The nanobody studied here covers a patch of β-strands and adjoining loops on a Clostridium protein listed as "No significant y" (the sequence may be a single domain). This surface mixes aromatic and aliphatic side chains with charged ones. Nothing is measured in a lab: structures are computed, and each effect is judged from the modelled interface.

Target: MAKQNKETTEERKIVKETKYCEVFKAVSIIDDDYYSSIEKIKVKSKNRDEIRFALYKDTFKMERQFIPRSLDLTEKQLLELFGKAIEGKVFSEEFVNLLREKLNKT

Starting nanobody: QVQLVESGGGLVQPGGSLRLSCVDSRSLSNVIFRNWYRQAPGKERELVAALMFDGLTRYADSVKGRFTISRDNAKNTVYLQMRDLKPEDTAVYYCNLELDDPDLPDPWGQGTQVTVSS

Predicted starting complex, target first:
Amino acid sequence: MAKQNKETTEERKIVKETKYCEVFKAVSIIDDDYYSSIEKIKVKSKNRDEIRFALYKDTFKMERQFIPRSLDLTEKQLLELFGKAIEGKVFSEEFVNLLREKLNKT
Amino acid sequence: QVQLVESGGGLVQPGGSLRLSCVDSRSLSNVIFRNWYRQAPGKERELVAALMFDGLTRYADSVKGRFTISRDNAKNTVYLQMRDLKPEDTAVYYCNLELDDPDLPDPWGQGTQVTVSS
């Protein structure tokens, strides 16, 4: 009788790493020269997964260097913040309706 | 002490193809953008193609549909596939990395010549 083998757990692939964090997944959009991204990271000092919202700019090195900006939150913190933003009407009704439609397609 | 090594340039007829390669011998893990720039005689260096670490690509309008940037992570190599080459594509092509470290200079290759002429 064949035994049920434990499935091999693949480690998450690192797509970018600094001394502060590892980045495993990222998506971005472009607006002019700026890239806005959502990233799944692990903060090394906390040994904890967080969601990063980041801003990058692709610049010529001979110009002033652009230093990336980010906000890092756990999924619990992000969900709490979105809940407050919806209840407080920070988002338009149109945005909330479109977001609901995108979530229903998952 | 990052070293970028470019190859694949040369002389090609109009309508031809070339693939440029850029090898990162240090295998840097903190890269935001992998870029190809070009500089023709008497002109300023211009961005040709960019590959963000999430896989998103950007191209100069003059090369859209003809050039493709890609990466082989296992070989730490970025490519520029150039198709339907035109005389105005004649330039020295440079690869460049933009790093997620403000204390280090972004590395550049020495350049590889592409000449498109009959």
């Amino acid at each position: 009788m064949a035994k049920q083998n434990k499935e091999t757990t693949e480690e998450r692939k690192i797509v970018k790493e600094t001394k502060y964090c590892e980045v495993f997944k990222a998506v971005s959009i472009i607006d002019d020269d700026y890239y806005s991204s959502i990233e799944k990271i692990k903060v090394k000092s906390k040994n904890r997964d967080e969601i990063r919202f980041a801003l990058y700019k692709d610049t010529f090195k001979m110009e002033r260097q652009f230093i990336p900006r980010s906000l890092d939150l756990t999924e619990k913190q992000l969900l709490e913040l979105f809940g407050k933003a919806i209840e407080g009407k920070v988002f338009s009704e149109e945005f909330v309706n479109l977001l609901r439609e995108k979530l229903n397609k998952t | 002490q990052v070293q970028l090594v470019e190859s694949g340039g040369g002389l090609v007829q109009p309508g031809g193809s070339l693939r440029l390669s850029c090898v990162d011998s240090r295998s840097l893990s903190n890269v935001i953008f992998r870029n190809w720039y070009r500089q023709a005689p008497g002109k300023e260096r211009e961005l040709v193609a960019a590959l963000m670490f999430d896989g998103l690509t950007r191209y100069a309008d003059s090369v859209k549909g003809r050039f493709t940037i890609s990466r082989d992570n296992a070989k730490n190599t970025v490519y520029l596939q150039m198709r339907d080459l035109k005389p105005e594509d004649t330039a020295v092509y440079y690869c460049n990395l933009e790093l997620d470290d403000p204390d280090l200079p972004d590395p550049w290759g020495q350049g590889t010549q592409v000449t498109v002429s009959s």

Numbering is sequential along each chain, with no antibody scheme. Residues belong to the binder unless marked as the target's. Each step mutates the current lead, initially the starting nanobody, and is compared with it.

Q: What do F53W and D54T do in CDR2?

A: The pair is predicted to bind worse. W53 keeps the contacts of F53 with target V15, K16, A26, E39 and Y56, and adds V23. T54 still hydrogen-bonds to target S28, but loses aspartate's bond to that residue's backbone and its packing on target A26 and V27. The branched threonine may fit these strands poorly, or the indole may be too large.

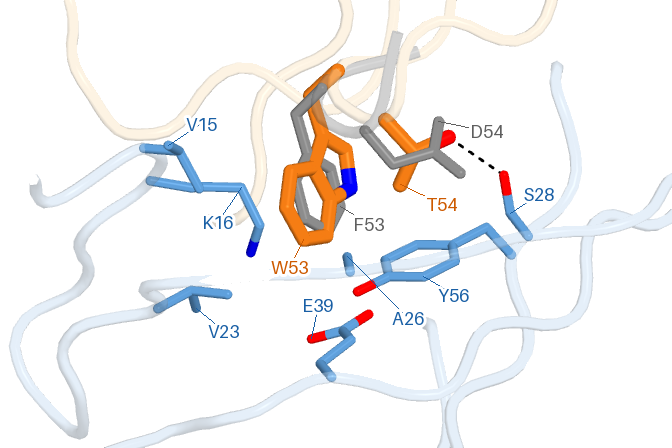
F53W and D54T near target V15, A26, S28 and Y56, with old side chains gray, new ones orange and target residues blue. Only one of the repeated predictions is pictured each time, with dashes for its possible hydrogen bonds; the text follows the consensus of the predictions, so the two can differ.

Q: What about M52F and D54N, also in CDR2?

A: This variant is predicted to bind better and becomes the current lead. F52 gives up methionine's contact with target S28 but keeps target Y35 and Y56, plausible partners for an aromatic ring. N54 still hydrogen-bonds to target S28 and now bonds to the backbone of target A26, as an amide can and a charged carboxylate cannot. Either mutation could be responsible.

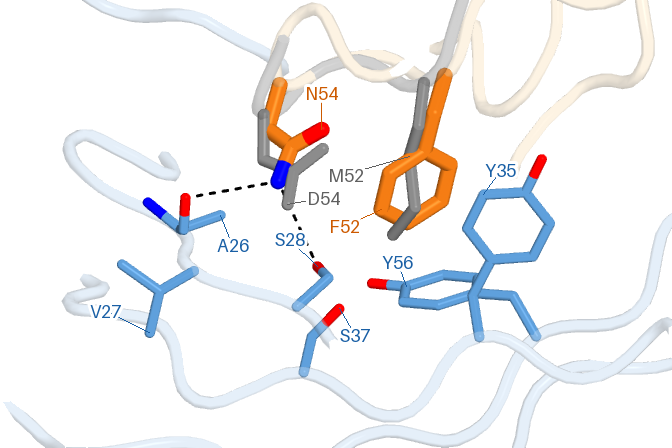
M52F and D54N beside target A26, S28, Y35 and Y56.

Q: How do P105E and D106N in CDR3 fare?

A: They are predicted to be advantageous, and join M52F and D54N in the current lead. Position 105 has no stable target contact before or after, and 106 only grazes target Q65. Elsewhere, Y37 gains a hydrogen bond to target T59, R58 gains a salt bridge to target D58, and E98 no longer sits close to that same negative charge. The benefit may therefore be indirect, through how the loop settles.

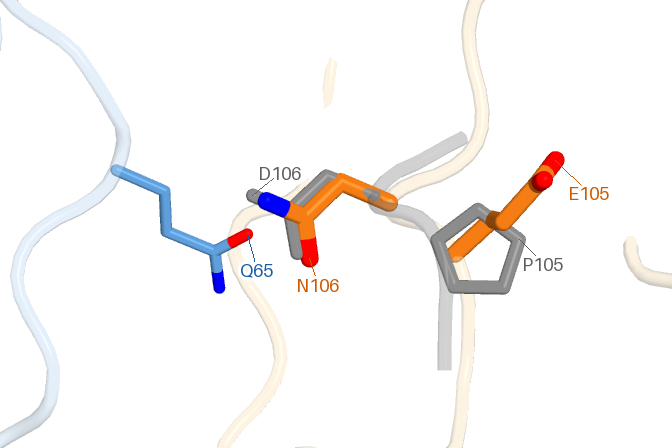
D106N and P105E with target Q65.

Q: What follows from V31Y in CDR1 and Y59T in CDR2?

A: Predicted binding is worse. Old and new side chains alike only brush the target, at its K16 for position 31 and its F60 for position 59. The contacts do not explain the drop.

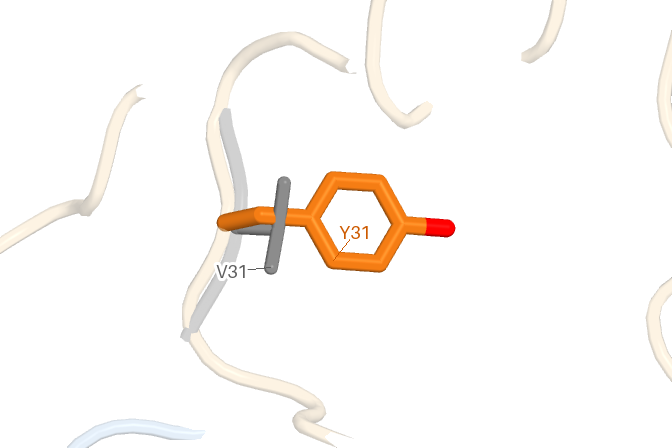
V31Y, with no target residue near enough to draw.

Q: And V31Q with F33M, both in CDR1?

A: These are predicted to be severely damaging, and the model finds no reliable pose. V31 is peripheral, whereas F33 lies against target Y35, Y56, K57 and D58. A flexible methionine may be a poor substitute for that flat ring.

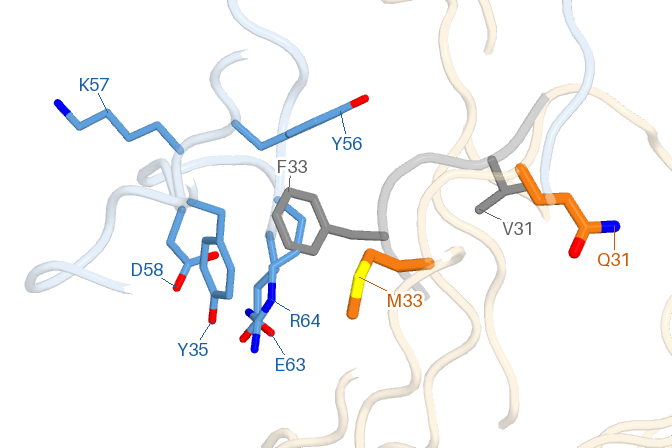
F33M and V31Q with target Y35, Y56, K57 and D58.

Q: What happens with I32N in CDR1 and F53Q in CDR2?

A: The variant is predicted to bind far worse and cannot be placed with confidence. In the current lead, both residues rest on target Y56, and F53 also covers target V15, K16 and A26. Two polar amides probably strip away much of this hydrophobic cover.

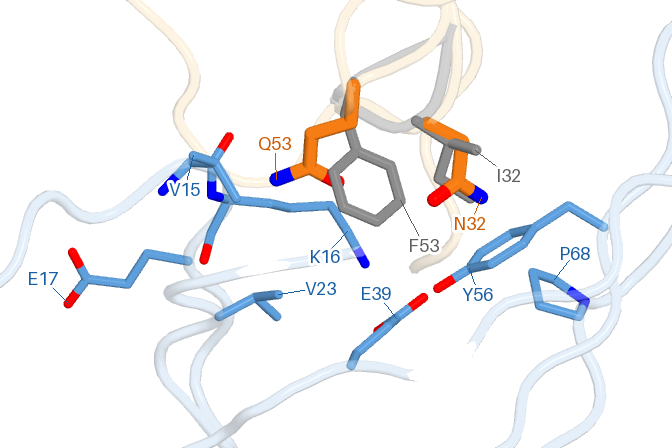
F53Q and I32N, laid onto the earlier pose, near target V15, K16 and Y56.

Q: What is the effect of I32V with F52Y?

A: Predicted binding falls sharply, again without a trustworthy pose. Valine shortens a side chain that meets target Y56, while tyrosine adds a hydroxyl to the ring against target Y35 and Y56. Such small changes suggest a tight fit, though their effects cannot be separated.

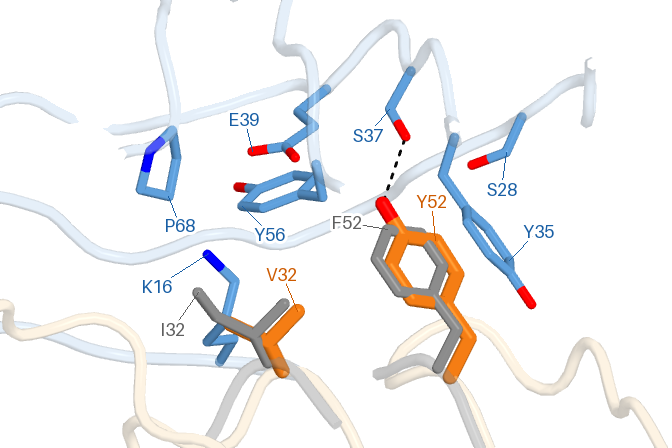
F52Y and I32V around target Y35 and Y56.

Q: How does the current lead take F33Y and N106D?

A: It is predicted to bind much worse. Y33 trades phenylalanine's packing for contacts with target T59 and Q65 and hydrogen bonds to the backbone of target K57 and T59. D106, formerly a marginal asparagine, forms a salt bridge with target R64. The new polar links apparently fail to repay the lost packing, which includes L56 on target S28 and I30.

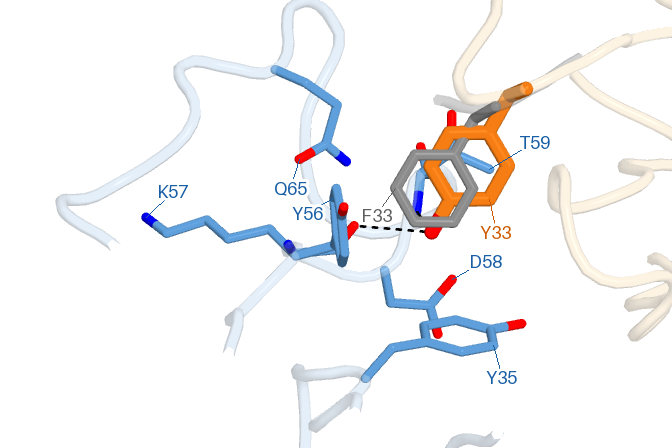
F33Y with target Y35, Y56, K57, T59 and Q65.

Q: What do N54I and R58K bring to CDR2?

A: The prediction is for worse binding. I54 lies along target A26, V27 and S28 but cannot make asparagine's side-chain hydrogen bonds. K58 pairs with target D33 and bonds to the backbone of target D32, giving up arginine's bridge to target D58 and packing on target I30, Y35 and F60. Charge alone may not replace the broad guanidinium group.

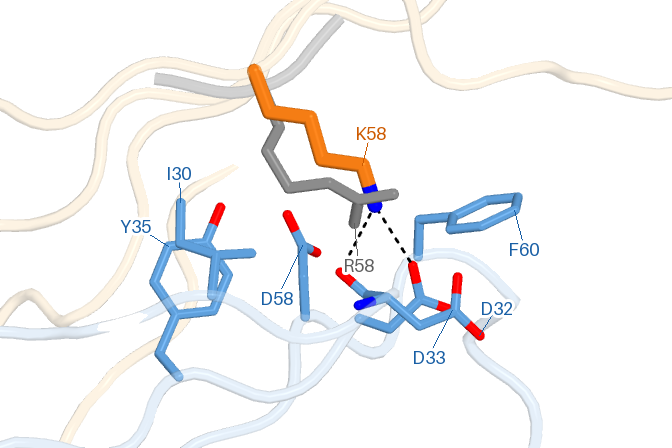
R58K among target I30, D32, D33, Y35, D58 and F60.

Q: What about S29R in CDR1 with F52W?

A: The two are predicted to be damaging. R29 keeps serine's backbone hydrogen bond to target E17 and adds a salt bridge. W52 extends beyond target Y35 and Y56 to A26, V27, S28 and S37. However, N54 loses its bond to target S28, and Y37 its bond to target T59, so the larger ring may disturb the fit.

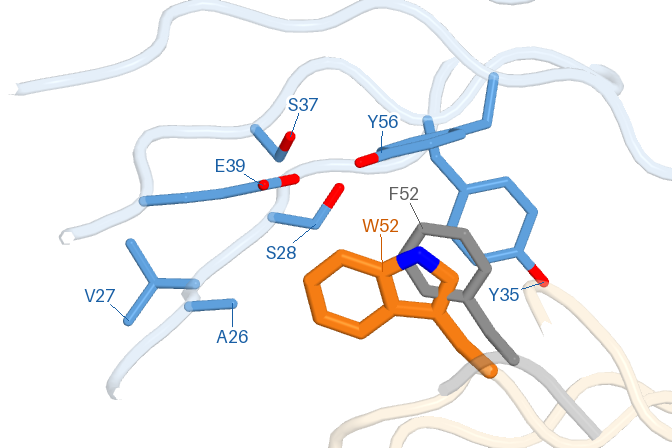
F52W with target A26, V27, S28, Y35, S37 and Y56.

Q: How do I32L and F33Y behave together?

A: They are predicted to bind far worse than the current lead. L32 keeps target Y56 and adds K16. Y33 retains target Y35, reaches T59 and bonds to the backbone of K57, but leaves target Y56 and D58. Both F33Y variants lose this packing, which suggests the hydroxyl redirects the ring.

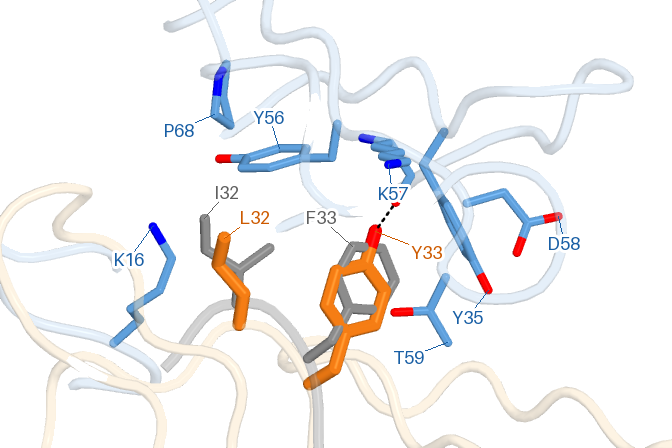
F33Y and I32L near target K16, Y35, Y56, K57 and T59.

Q: What comes of S29L and Y59R?

A: They are predicted to be tolerated, with about the same result, so the current lead stays. L29 preserves the backbone bond to target E17, which needs no particular side chain, and adds packing there. R59, like tyrosine, hardly meets target F60.

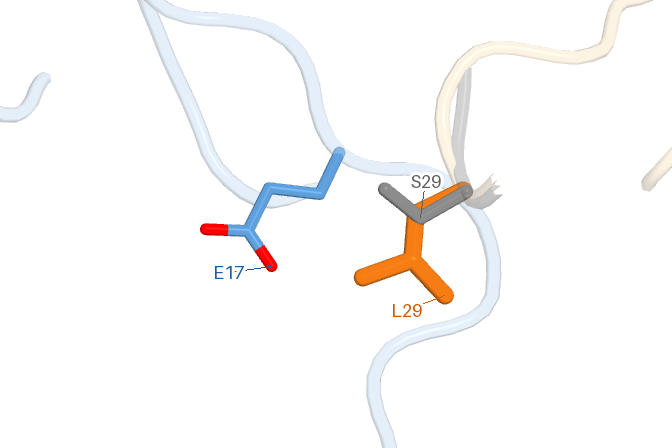
S29L beside target E17.

Q: And Y59W with E98L in CDR3?

A: Predicted binding is essentially unchanged, and neither is kept. Position 59 still only skims target F60. E98 has slight contact with target K57 and T59, and L98 with T59 alone, so the acid appears dispensable in the current lead.

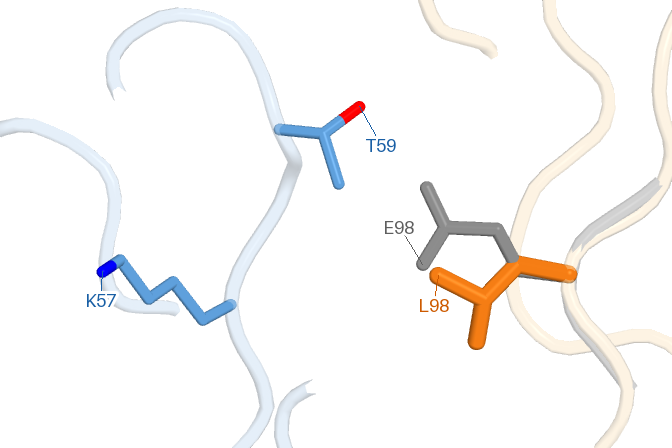
E98L with target K57 and T59.

Q: What do F53Y and R58H do?

A: They are predicted to be heavily damaging. Y53 keeps phenylalanine's partners, adds target V23 and hydrogen-bonds to target E39. H58, shorter and mostly uncharged, merely grazes target Y35, losing arginine's wide packing and its bridge to target D58. E98 again sits near that acid. The losses at 58 are a plausible cause.

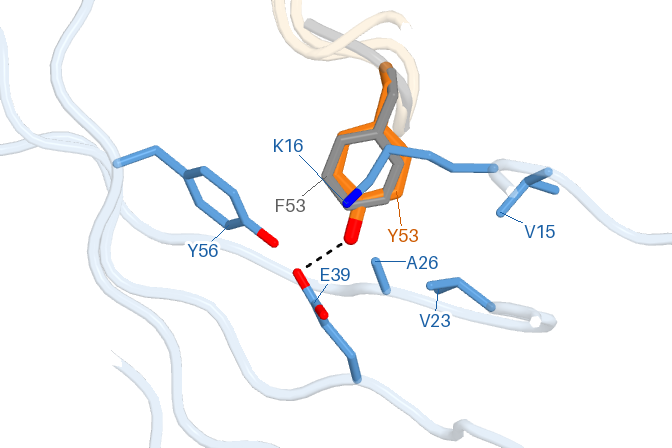
F53Y with target V15, K16, V23, A26, E39 and Y56.

Q: How does F52I with E98S turn out?

A: The variant is predicted to bind worse, and its pose shifts. I52 holds target Y35 but loses Y56, perhaps because it lacks the ring's reach. S98, replacing a barely engaged glutamate, hydrogen-bonds to target D58, while framework L47 comes off target T59 and F60.

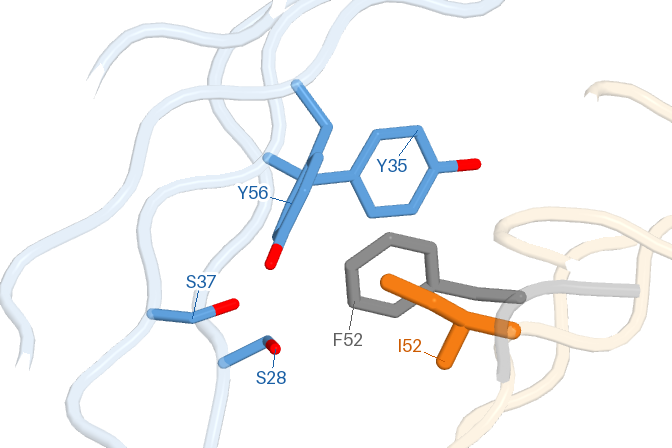
F52I near target S28, Y35, S37 and Y56.

Q: What is the result of F33S and Y59H?

A: Binding is predicted to be far worse, with no dependable pose. Serine removes the ring that spans target Y35, Y56, K57 and D58. Since Y59 is marginal and accepts other residues in two earlier steps, F33S is the likelier cause.

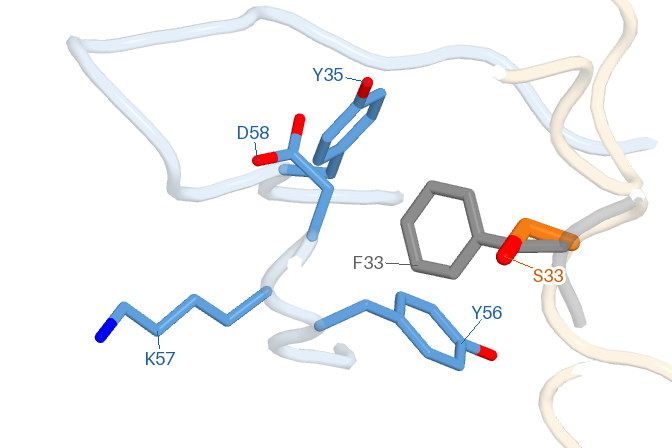
F33S, laid onto the earlier pose, with target Y35, Y56, K57 and D58.

Q: What about N30R in CDR1 and A50M in CDR2?

A: A large loss of binding is predicted, and the placement is uncertain. N30 lightly touches target K16, E17 and T18, while A50 sits against target F60. Methionine might crowd that ring, or arginine might be repelled by nearby target lysines.

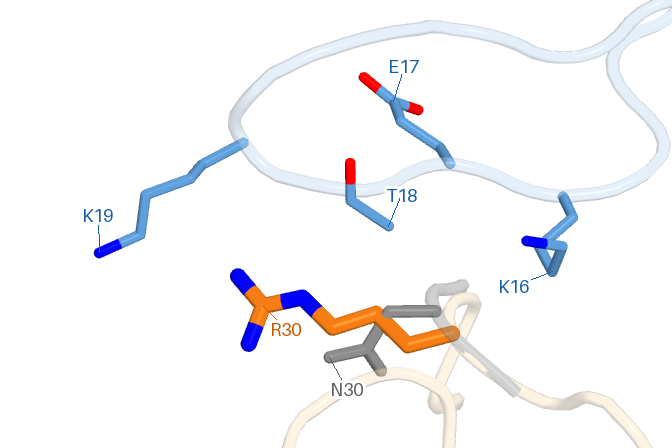
N30R beside target K16, E17, T18 and K19.

Q: How do F53Y and Y59Q compare with the current lead?

A: They are predicted to bind worse. Y53 again gains target V23 and a hydrogen bond to target E39, but here leaves target Y56. Q59 loses tyrosine's faint contact with target F60. As R58 is still present, the tyrosine at 53 may carry a cost of its own.

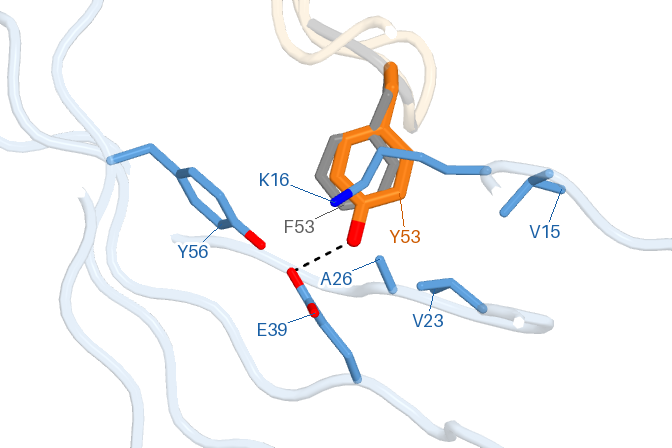
F53Y among target V15, K16, V23, A26, E39 and Y56.

The best design is the lead from step 3, carrying M52F, D54N, P105E and D106N. It has a confidently modelled interface and is predicted to bind far better than the start.

Final nanobody: QVQLVESGGGLVQPGGSLRLSCVDSRSLSNVIFRNWYRQAPGKERELVAALFFNGLTRYADSVKGRFTISRDNAKNTVYLQMRDLKPEDTAVYYCNLELDDPDLENPWGQGTQVTVSS

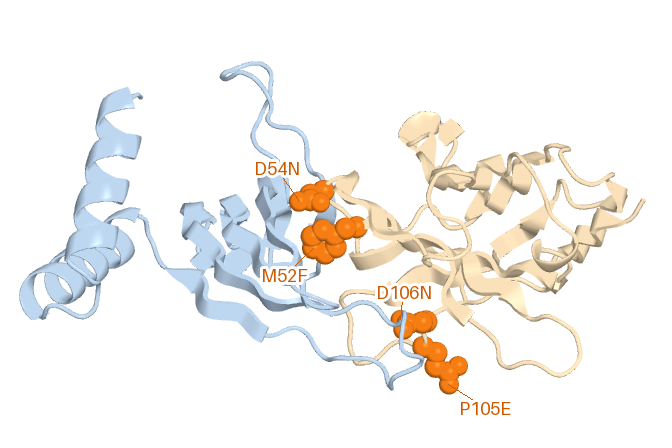
The final complex, target pale blue and binder pale orange, with side chains that differ from the start as orange spheres.

For this target, the predictions favor a close-fitting hydrophobic cluster: I32, F33, F52 and F53 all meet target Y56, with F33 and F52 also on target Y35. Around it they favor an amide at 54 for target A26 and S28, and arginine at 58 for broad packing and a bridge to target D58. Small A50 and framework L47 seat target F60, Y37 bonds to target T59, and D100 pairs with target K16. The E105 and N106 pair is favored despite little direct contact, while positions 29, 59 and 98 allow some variation.

Because mutations come in pairs, single-residue preferences remain inferences. Still, the predictions argue against adding hydroxyls or bulk to the three phenylalanines, replacing their rings, reshaping I32, or trading established packing for an extra polar bond.